User: What surface does this nanobody cover on its target, a gamma-glutamylcyclotransferase family protein from Desulfobulbus? Here are the starting sequences.

Target: MNQFLFVYGTLKQGFPNHSLMKGAYCIGAGHTARKFAMYKHVVPYVIKGQAVTHIHGEVYSIHPSMLETLDLFEGNPVWNCRELVDVVLDADASQVSAWMYFSDTAVGDLVESGVYTRD

Binder: QVQLQESGGGLVQPGGSLRLSCAASGSIYTPRLMGWYRQDPGKGRELVALINSYGRILYAGSVKGRFTISRDNAKNTVYLEMSSLKPEDTAVYYCNAWIRVEAYNFEEFWGQGTQVTVSS

Predicted starting complex, target first:
């Protein structure tokens, strides 16, 4: 009964909060089929209401209980919500429906590439 | 240095009650997430309850209705009120917290564990 989660920020492999993904299985890298806007102030903020670029990240197969834990971590009252989005996998261009967290508020500078990096 | 200090474990009869406490020290930040996991020997840790800094709560199905989690953000302390205890609740209970350590980096911390034994 696993679901898919698309992560584009600090939950990605090699990023500070990736340990929250312990027990999840990485399906692969991909990008959102629809365009959104990513802003960055140390960490990324993706906004639904602006269509700037495809957001790049990683898709994980996760247990529903892990998703509930992530909702508590990410789902502060006003800052993040999640919705299902279509993600195009880099390896074979197949699409999957995956959960993705969005911010209500843009913080920092626009990331025109849609790719969050630390450097 | 962040530390989690548990207290309140012990031996109790079936149907009894216990209150666990866990205080986080060594950080200027309010923990993003605090809660409790438990573990029988030879098994993995299982979630008991989690509470975020805004008071949102998740319970494991096996404890819902019997256990109550709460937190005092001024003291960076989480509590677990356990009632209607069953022998199946016997385990080592570990405090767990996710706490900011840099601007937007969080780390997971664990307490040393406190034994809860439910036996007649």
């Amino acid at each position: 009964m696993n679901q898919f989660l698309f992560v584009y920020g600090t939950l990605k492999q090699g990023f500070p909060n990736h340990s929250l993904m312990k027990g999840a299985y990485c399906i692969g890298a991909g990008h959102t089929a629809r365009k959104f806007a990513m802003y960055k102030h140390v960490v990324p903020y993706v906004i639904k209401g602006q269509a700037v670029t495809h957001i790049h990240g990683e898709v994980y197969s996760i247990h529903p209980s892990m998703l509930e834990t992530l909702d508590l971590f990410e789902g502060n009252p006003v800052w993040n919500c999640r919705e299902l989005v279509d993600v195009v996998l880099d390896a074979d261009a197949s699409q999957v429906s995956a959960w993705m967290y969005f911010s209500d508020t843009a913080v920092g500078d626009l990331v025109e590439s849609g790719v969050y990096t630390r450097d | 240095q962040v530390q989690l200090q548990e207290s309140g474990g012990g031996l109790v009869q079936p149907g009894g009650s216990l209150r666990l406490s866990c205080a986080a020290s060594g950080s200027i930040y309010t923990p993003r997430l605090m809660g409790w996991y438990r573990q029988d020997p030879g098994k993995g840790r299982e979630l008991v309850a989690l509470i975020n800094s805004y008071g949102r709560i998740l319970y494991a199905g096996s404890v819902k209705g019997r256990f109550t989690i709460s937190r005092d953000n001024a003291k960076n302390t989480v509590y677990l009120e356990m009632s209607s205890l069953k022998p199946e609740d016997t385990a080592v209970y570990y405090c767990n917290a996710w706490i900011r350590v840099e601007a937007y980096n969080f780390e997971e911390f664990w307490g040393q564990g406190t034994q809860v034994t439910v036996s007649s």

Expert: It covers a helical patch around the target's Leu72 and Phe73, plus nearby loops bearing Pro16, Asn17 and Val42. The binder's CDR1 and CDR2 sit mainly on the patch, while CDR3 reaches the loops. Numbering runs sequentially along each chain. All structures and binding effects here are model predictions, not experimental findings.

User: Take each trial as substitutions in the binder, compared with the parent, the best design so far. Do Y54I and F106M favour binding or disfavour it?

Expert: They strongly disfavour it in the prediction, leaving no reliable pose. In the parent, Tyr54 lies against the target's Asn76 and Pro77, and Phe106 against its Asn17 and Phe73. Losing both flat rings may remove too much contact surface.

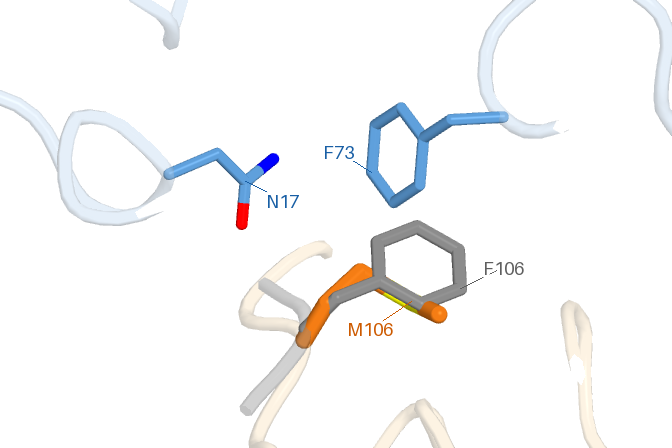
F106M beside the target's Asn17 and Phe73, with the old side chain gray, the new one orange and target residues blue. In every panel, a dashed line is a polar contact in that particular model; only those that persist from model to model count as bonds in the text.

User: Do L50Y, R56N, W98F and Y104S improve complementarity?

Expert: No, predicted binding worsens greatly, and the binder cannot be placed with confidence. The parent's Leu50 meets the target's Thr69 and Leu72, Arg56 grazes Leu72, Trp98 covers Ser19, Leu20 and Phe73, and Tyr104 covers Val42 and Val43. With so much changed, no single cause stands out.

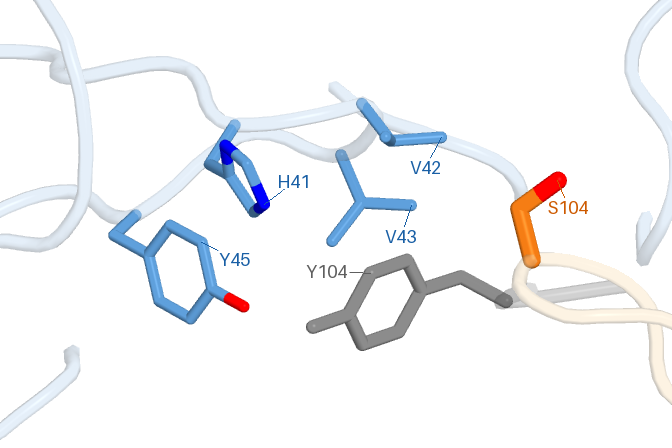
Y104S overlaid on the parent's pose, near the target's Val42 and Val43.

User: True or false: R32I with Y104M would cost the binder some binding.

Expert: True, much of it is predicted to go, with no dependable pose. The parent's Arg32 hydrogen-bonds to the backbone of the target's Phe73, which an isoleucine side chain cannot do. Methionine also replaces the ring covering the target's valines.

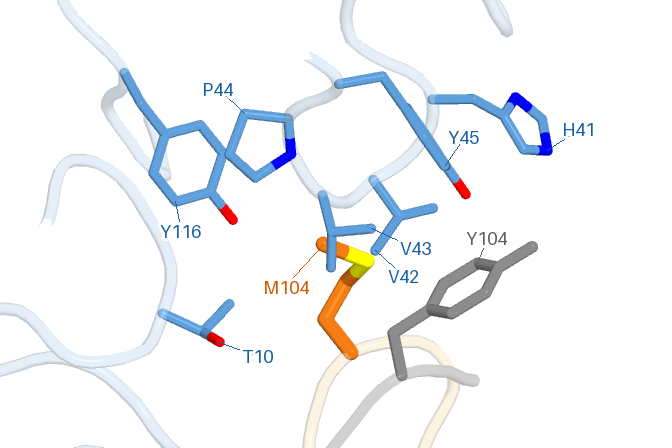
Y104M overlaid on the parent's pose, near the target's Val42, Val43 and Tyr116.

User: Would R32Q, L50V, N52V and Y54K be a gain or a loss?

Expert: A large predicted loss, with the placement uncertain. The parent's Arg32 and Asn52 hydrogen-bond to the target backbone at Phe73 and Leu72. Glutamine is shorter than arginine and valine is nonpolar, so both bonds may fail, while positions 50 and 54 give up hydrophobic bulk.

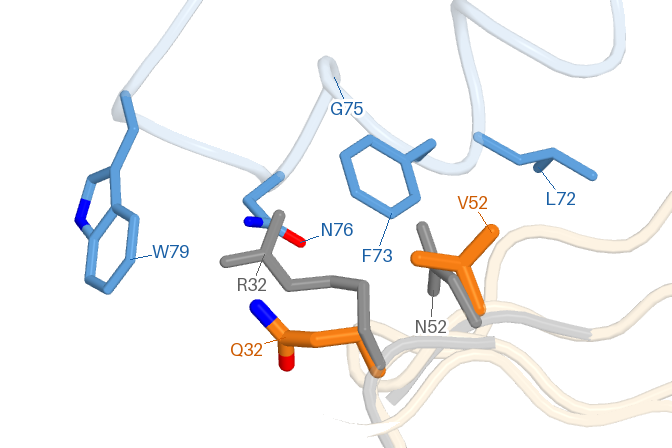
R32Q and N52V overlaid on the parent's pose, near the target's Leu72 and Phe73.

User: Do A103P and Y104D favour binding or disfavour it?

Expert: They favour it in the prediction, and this becomes the parent. Tyr104 lies against the target's Val42 and Val43; Asp104 keeps Val42 and adds a salt bridge to Arg118 and a backbone hydrogen bond to Asn17. Pro103 brushes the valines, where alanine has no steady contact, and may stiffen CDR3. Together these seem to outweigh the contacts lost by the binder's Leu50 with Leu72 and Trp98 with Phe73.

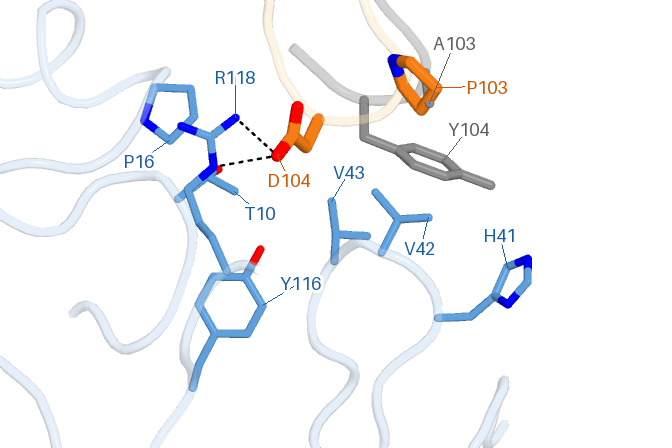
Y104D and A103P near the target's Val42, Val43 and Arg118.

User: Do R56N and F106T improve complementarity?

Expert: No, modelled binding worsens. Position 56 stays marginal. Thr106 keeps the backbone bond to the target's Asn17 and still meets Phe73, but no longer rests against Asn17. The binder's Leu50 regains the target's Leu72, yet Asp104 loses its bond to Asn17, suggesting that a ring at 106 helps seat the loop.

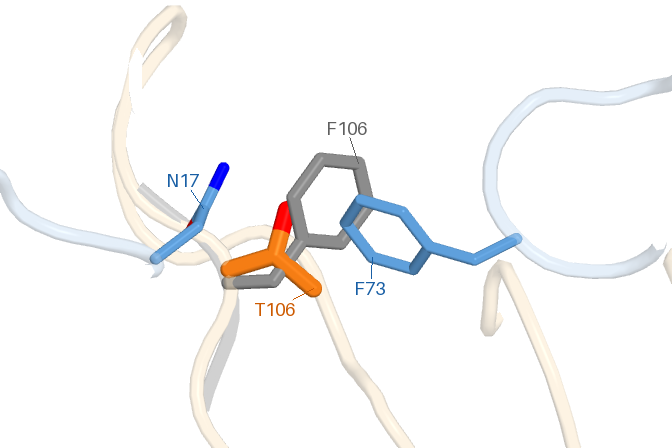
F106T beside the target's Asn17 and Phe73.

User: True or false: L33S with L50M would cost binding.

Expert: True, the predicted loss is large and no credible pose emerges. The parent's Leu33 rests against the target's Leu72, while Leu50 only skims Thr69 and Leu72. Small, polar serine probably covers that hydrophobic spot poorly, though methionine may contribute too.

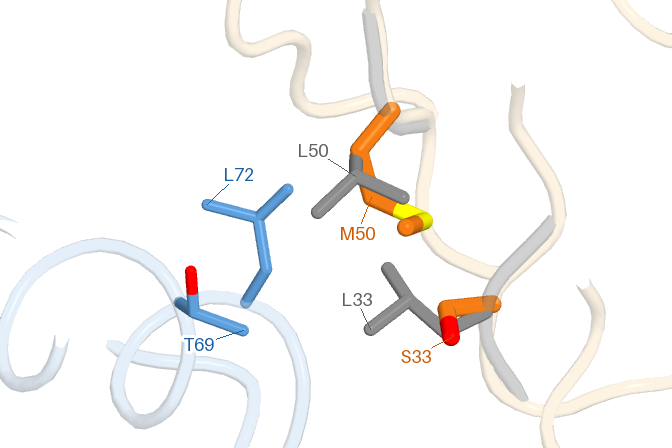
L33S and L50M overlaid on the parent's pose, near the target's Thr69 and Leu72.

User: Would R32K and F106S be a gain or a loss?

Expert: A predicted loss. Lys32 keeps the charge and still touches the target's Phe73, but lacks arginine's backbone bond and Trp79 contact. Ser106 behaves like threonine, and the binder's Asp104 again loses its bond to the target's Asn17. The binder's Trp98 regaining Phe73 evidently does not compensate.

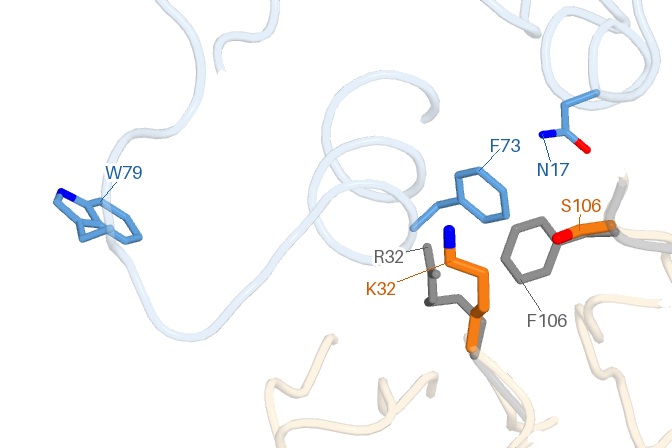
F106S and R32K near the target's Asn17, Phe73 and Trp79.

User: Do R56A and F106K favour binding or disfavour it?

Expert: They are predicted to disfavour it. Ala56 only grazes the target's Leu72. Lys106 gives up Asn17 and Phe73 and merely brushes Pro16, while the binder's Asp104 loses both its hydrogen bond and its salt bridge. The binder's Trp98 and Arg100 pick up contacts, but the loop appears less well anchored.

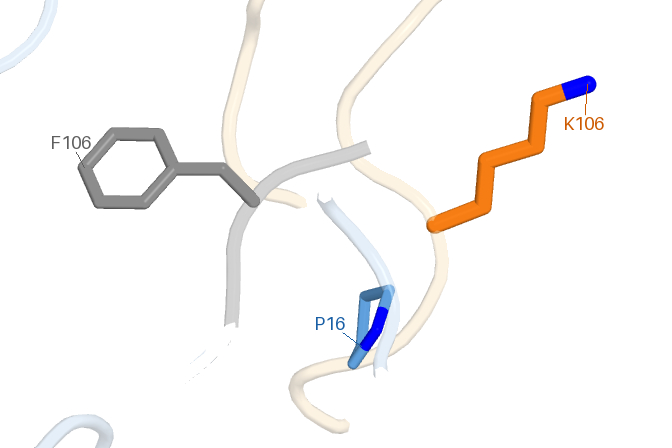
F106K near the target's Pro16, with the parent overlaid on the new pose.

User: Do N105T and F106Y improve complementarity?

Expert: Yes, predicted binding improves, and both are carried forward. Thr105 meets the target's Pro16 as asparagine does. Tyr106 keeps an aromatic ring against Phe73 and the backbone bond to Asn17, though it no longer leans on Asn17. These contacts do not explain the gain.

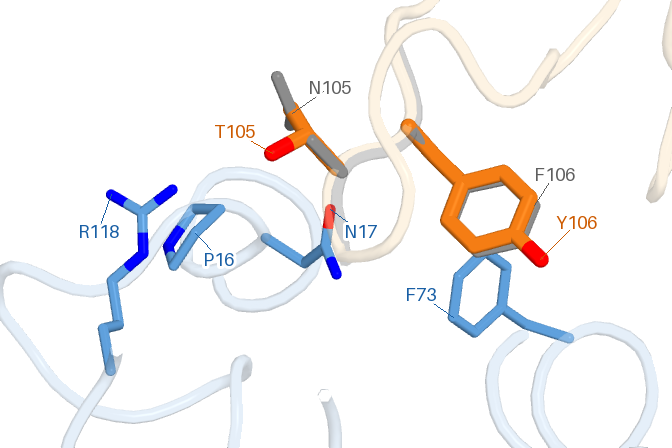
F106Y and N105T near the target's Pro16, Asn17, Phe73 and Arg118.

User: True or false: L33H with Y54D would cost binding.

Expert: True, the model predicts a heavy loss and settles on no pose. In this parent, Leu33 touches the target's Leu72 and Phe73, while Tyr54 hydrogen-bonds to the backbone of Gly75 and Asn76 and contacts Gly75, Val78 and Trp79. Histidine is more polar than leucine, and aspartate probably lacks tyrosine's reach.

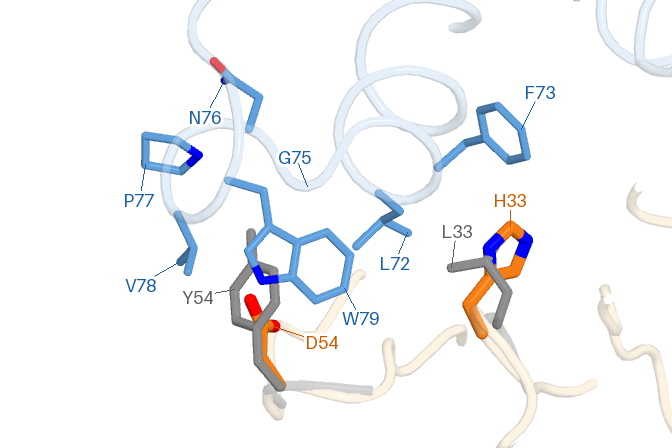
Y54D and L33H along the target's Leu72 to Trp79.

User: Would R32S, L33E, L58T and P103L be a gain or a loss?

Expert: A large predicted loss, without a trustworthy pose. Serine is probably too short for Arg32's bond to the target's Phe73, and glutamate brings charge to a hydrophobic patch. Threonine shrinks the side chain covering the target's Glu68 and Leu72, and leucine removes proline's constraint near Val42. Any could contribute.

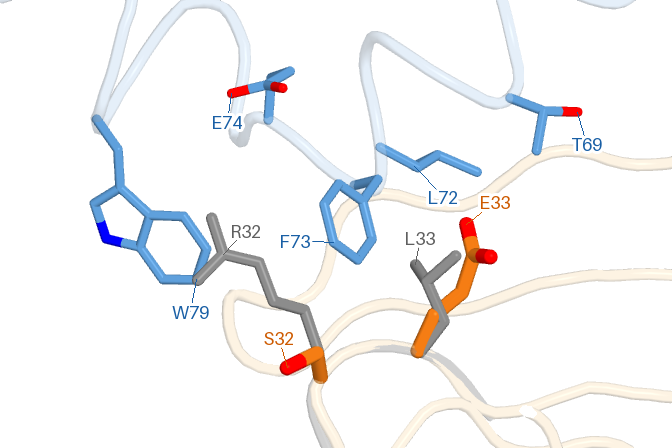
L33E and R32S overlaid on the parent's pose, near the target's Leu72, Phe73 and Glu74.

User: Do W98S and D104F favour binding or disfavour it?

Expert: They sharply disfavour it in the model, and the pose becomes uncertain. Serine removes the large ring resting on the target's Leu20, and phenylalanine cannot pair with its Arg118. The starting design docks with tyrosine at 104, so a ring there may not be the whole explanation.

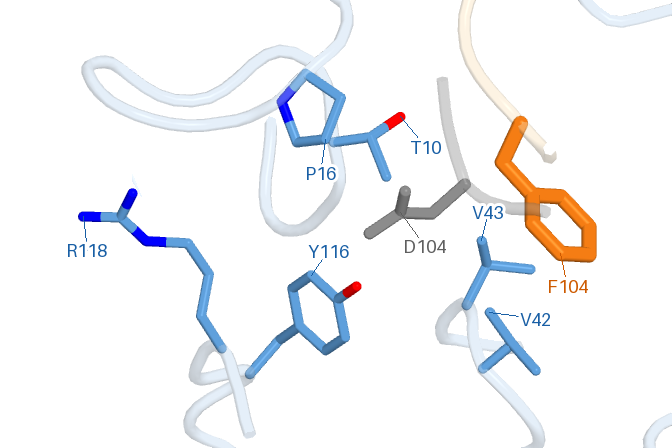
D104F near the target's Val42, Tyr116 and Arg118.

User: Do N52K and Y54S improve complementarity?

Expert: No, predicted binding is far worse and the binder shifts. Lys52 preserves the backbone bond and contact with the target's Leu72, but Ser54 keeps none of tyrosine's contacts. The binder's Leu58 also leaves Leu72, although Trp98 gains Phe73. The missing tyrosine is the likelier cause.

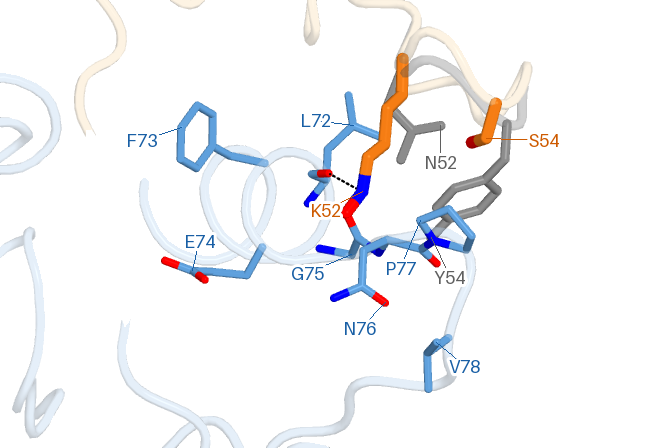
N52K and Y54S along the target's Leu72 to Val78.

User: True or false: I28T, R56K, I57T and E102S would cost binding.

Expert: False; the design gains predicted binding and becomes the parent. Positions 28 and 102 have no steady target contact before or after, and 56 and 57 still only skim the area around the target's Leu72. The binder's Trp98 regains Phe73, but that also happens in poorer variants, so the gain remains unexplained.

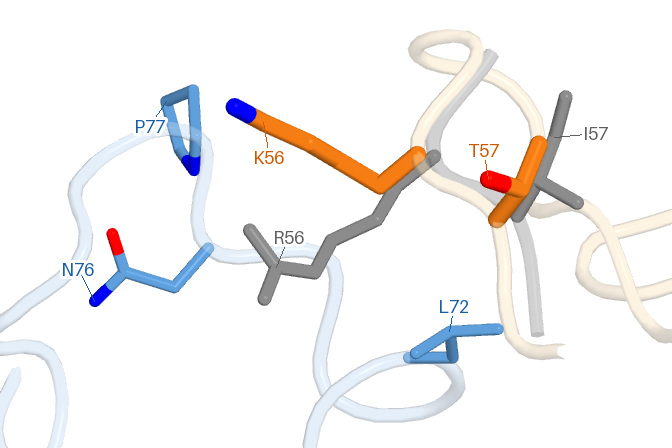
R56K and I57T near the target's Leu72, Asn76 and Pro77.

User: Would L50F and Y106R be a gain or a loss?

Expert: A large predicted loss, with no convincing placement. Phenylalanine may crowd the spot where Leu50 meets the target's Thr69. Arginine replaces the ring against the target's Phe73 with a flexible, charged chain, echoing the earlier lysine.

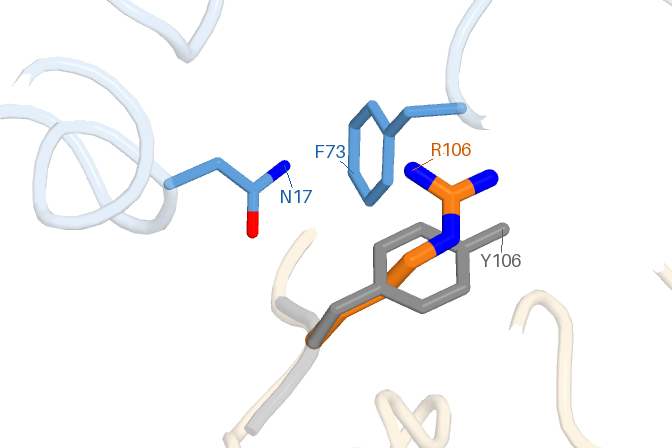
Y106R beside the target's Asn17 and Phe73.

User: Do P103M and D104L favour binding or disfavour it?

Expert: They strongly disfavour it in the prediction. Both positions still touch the target's Val42, and Leu104 keeps the backbone bond to Asn17 and adds Pro16. The Arg118 salt bridge disappears, however, along with proline's rigidity, and extra hydrophobic contact apparently cannot replace them.

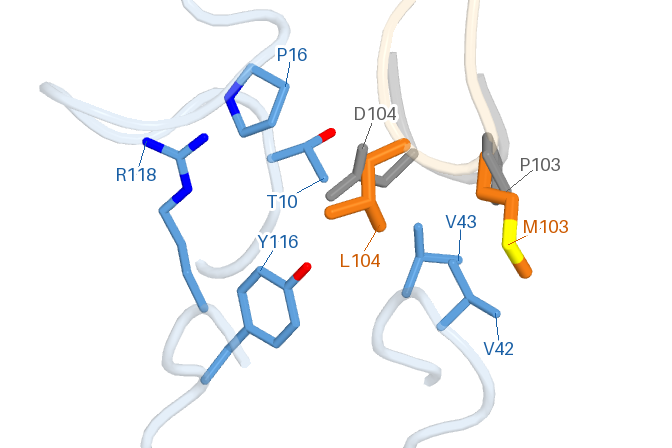
D104L and P103M near the target's Pro16, Val42 and Arg118.

User: Do L33I, T57S, D104N and Y106F improve complementarity?

Expert: No, computed binding worsens greatly. Ile33 keeps the target's Leu72 and adds Phe73, Ser57 stays marginal, and Phe106 keeps tyrosine's contacts. Asn104 retains the backbone bond to Asn17 but loses Val42 and the Arg118 salt bridge, while the binder's Trp98 loses Phe73. Asparagine is nearly aspartate's shape, so the missing charge is a plausible cause, though it is not isolated.

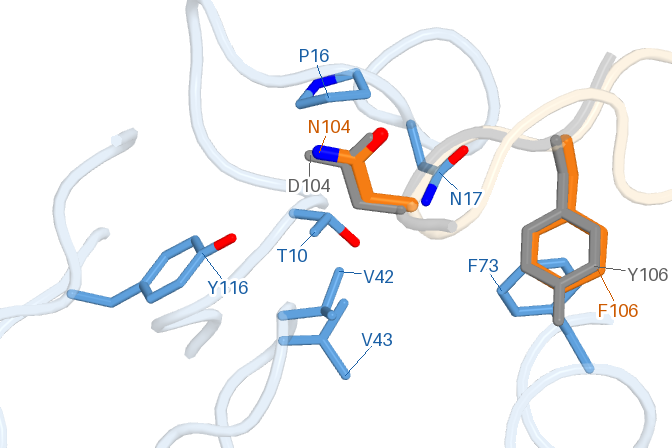
D104N and Y106F near the target's Asn17, Val42 and Phe73.

User: Which design is best overall, and what does this target want?

Expert: The best combines A103P, Y104D, N105T, F106Y, I28T, R56K, I57T and E102S. It has a confidently modelled interface and is predicted to bind far better than the start.

Final binder: QVQLQESGGGLVQPGGSLRLSCAASGSTYTPRLMGWYRQDPGKGRELVALINSYGKTLYAGSVKGRFTISRDNAKNTVYLEMSSLKPEDTAVYYCNAWIRVSPDTYEEFWGQGTQVTVSS

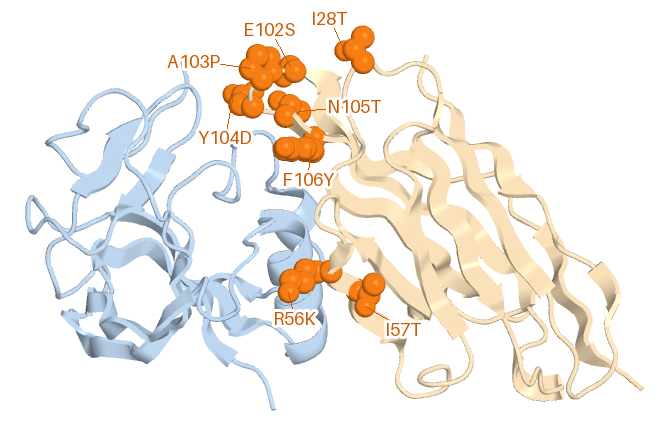
The final complex, with the target pale blue, the binder pale orange and side chains differing from the start as orange spheres.

Every trial changes several residues, so individual preferences are inferences. On the helical patch, the predictions favour hydrophobic cover: the binder's Leu33 and Leu58 on the target's Leu72, Leu50 on Thr69, and Trp98 on Leu20 and Phe73. They also favour the binder's Arg32 and Asn52 bonding to the target backbone, with Tyr54 beside Gly75.

In CDR3, they favour Pro103 against the target's Val42, a negative Asp104 facing Arg118, Thr105 on Pro16, and an aromatic ring at 106 against Phe73, with the backbones of 104 and 106 bonding to Asn17. They argue against polar or charged residues at 33, removing Arg32 or the rings at 54 and 98, neutralising 104, and placing small or positively charged side chains at 106.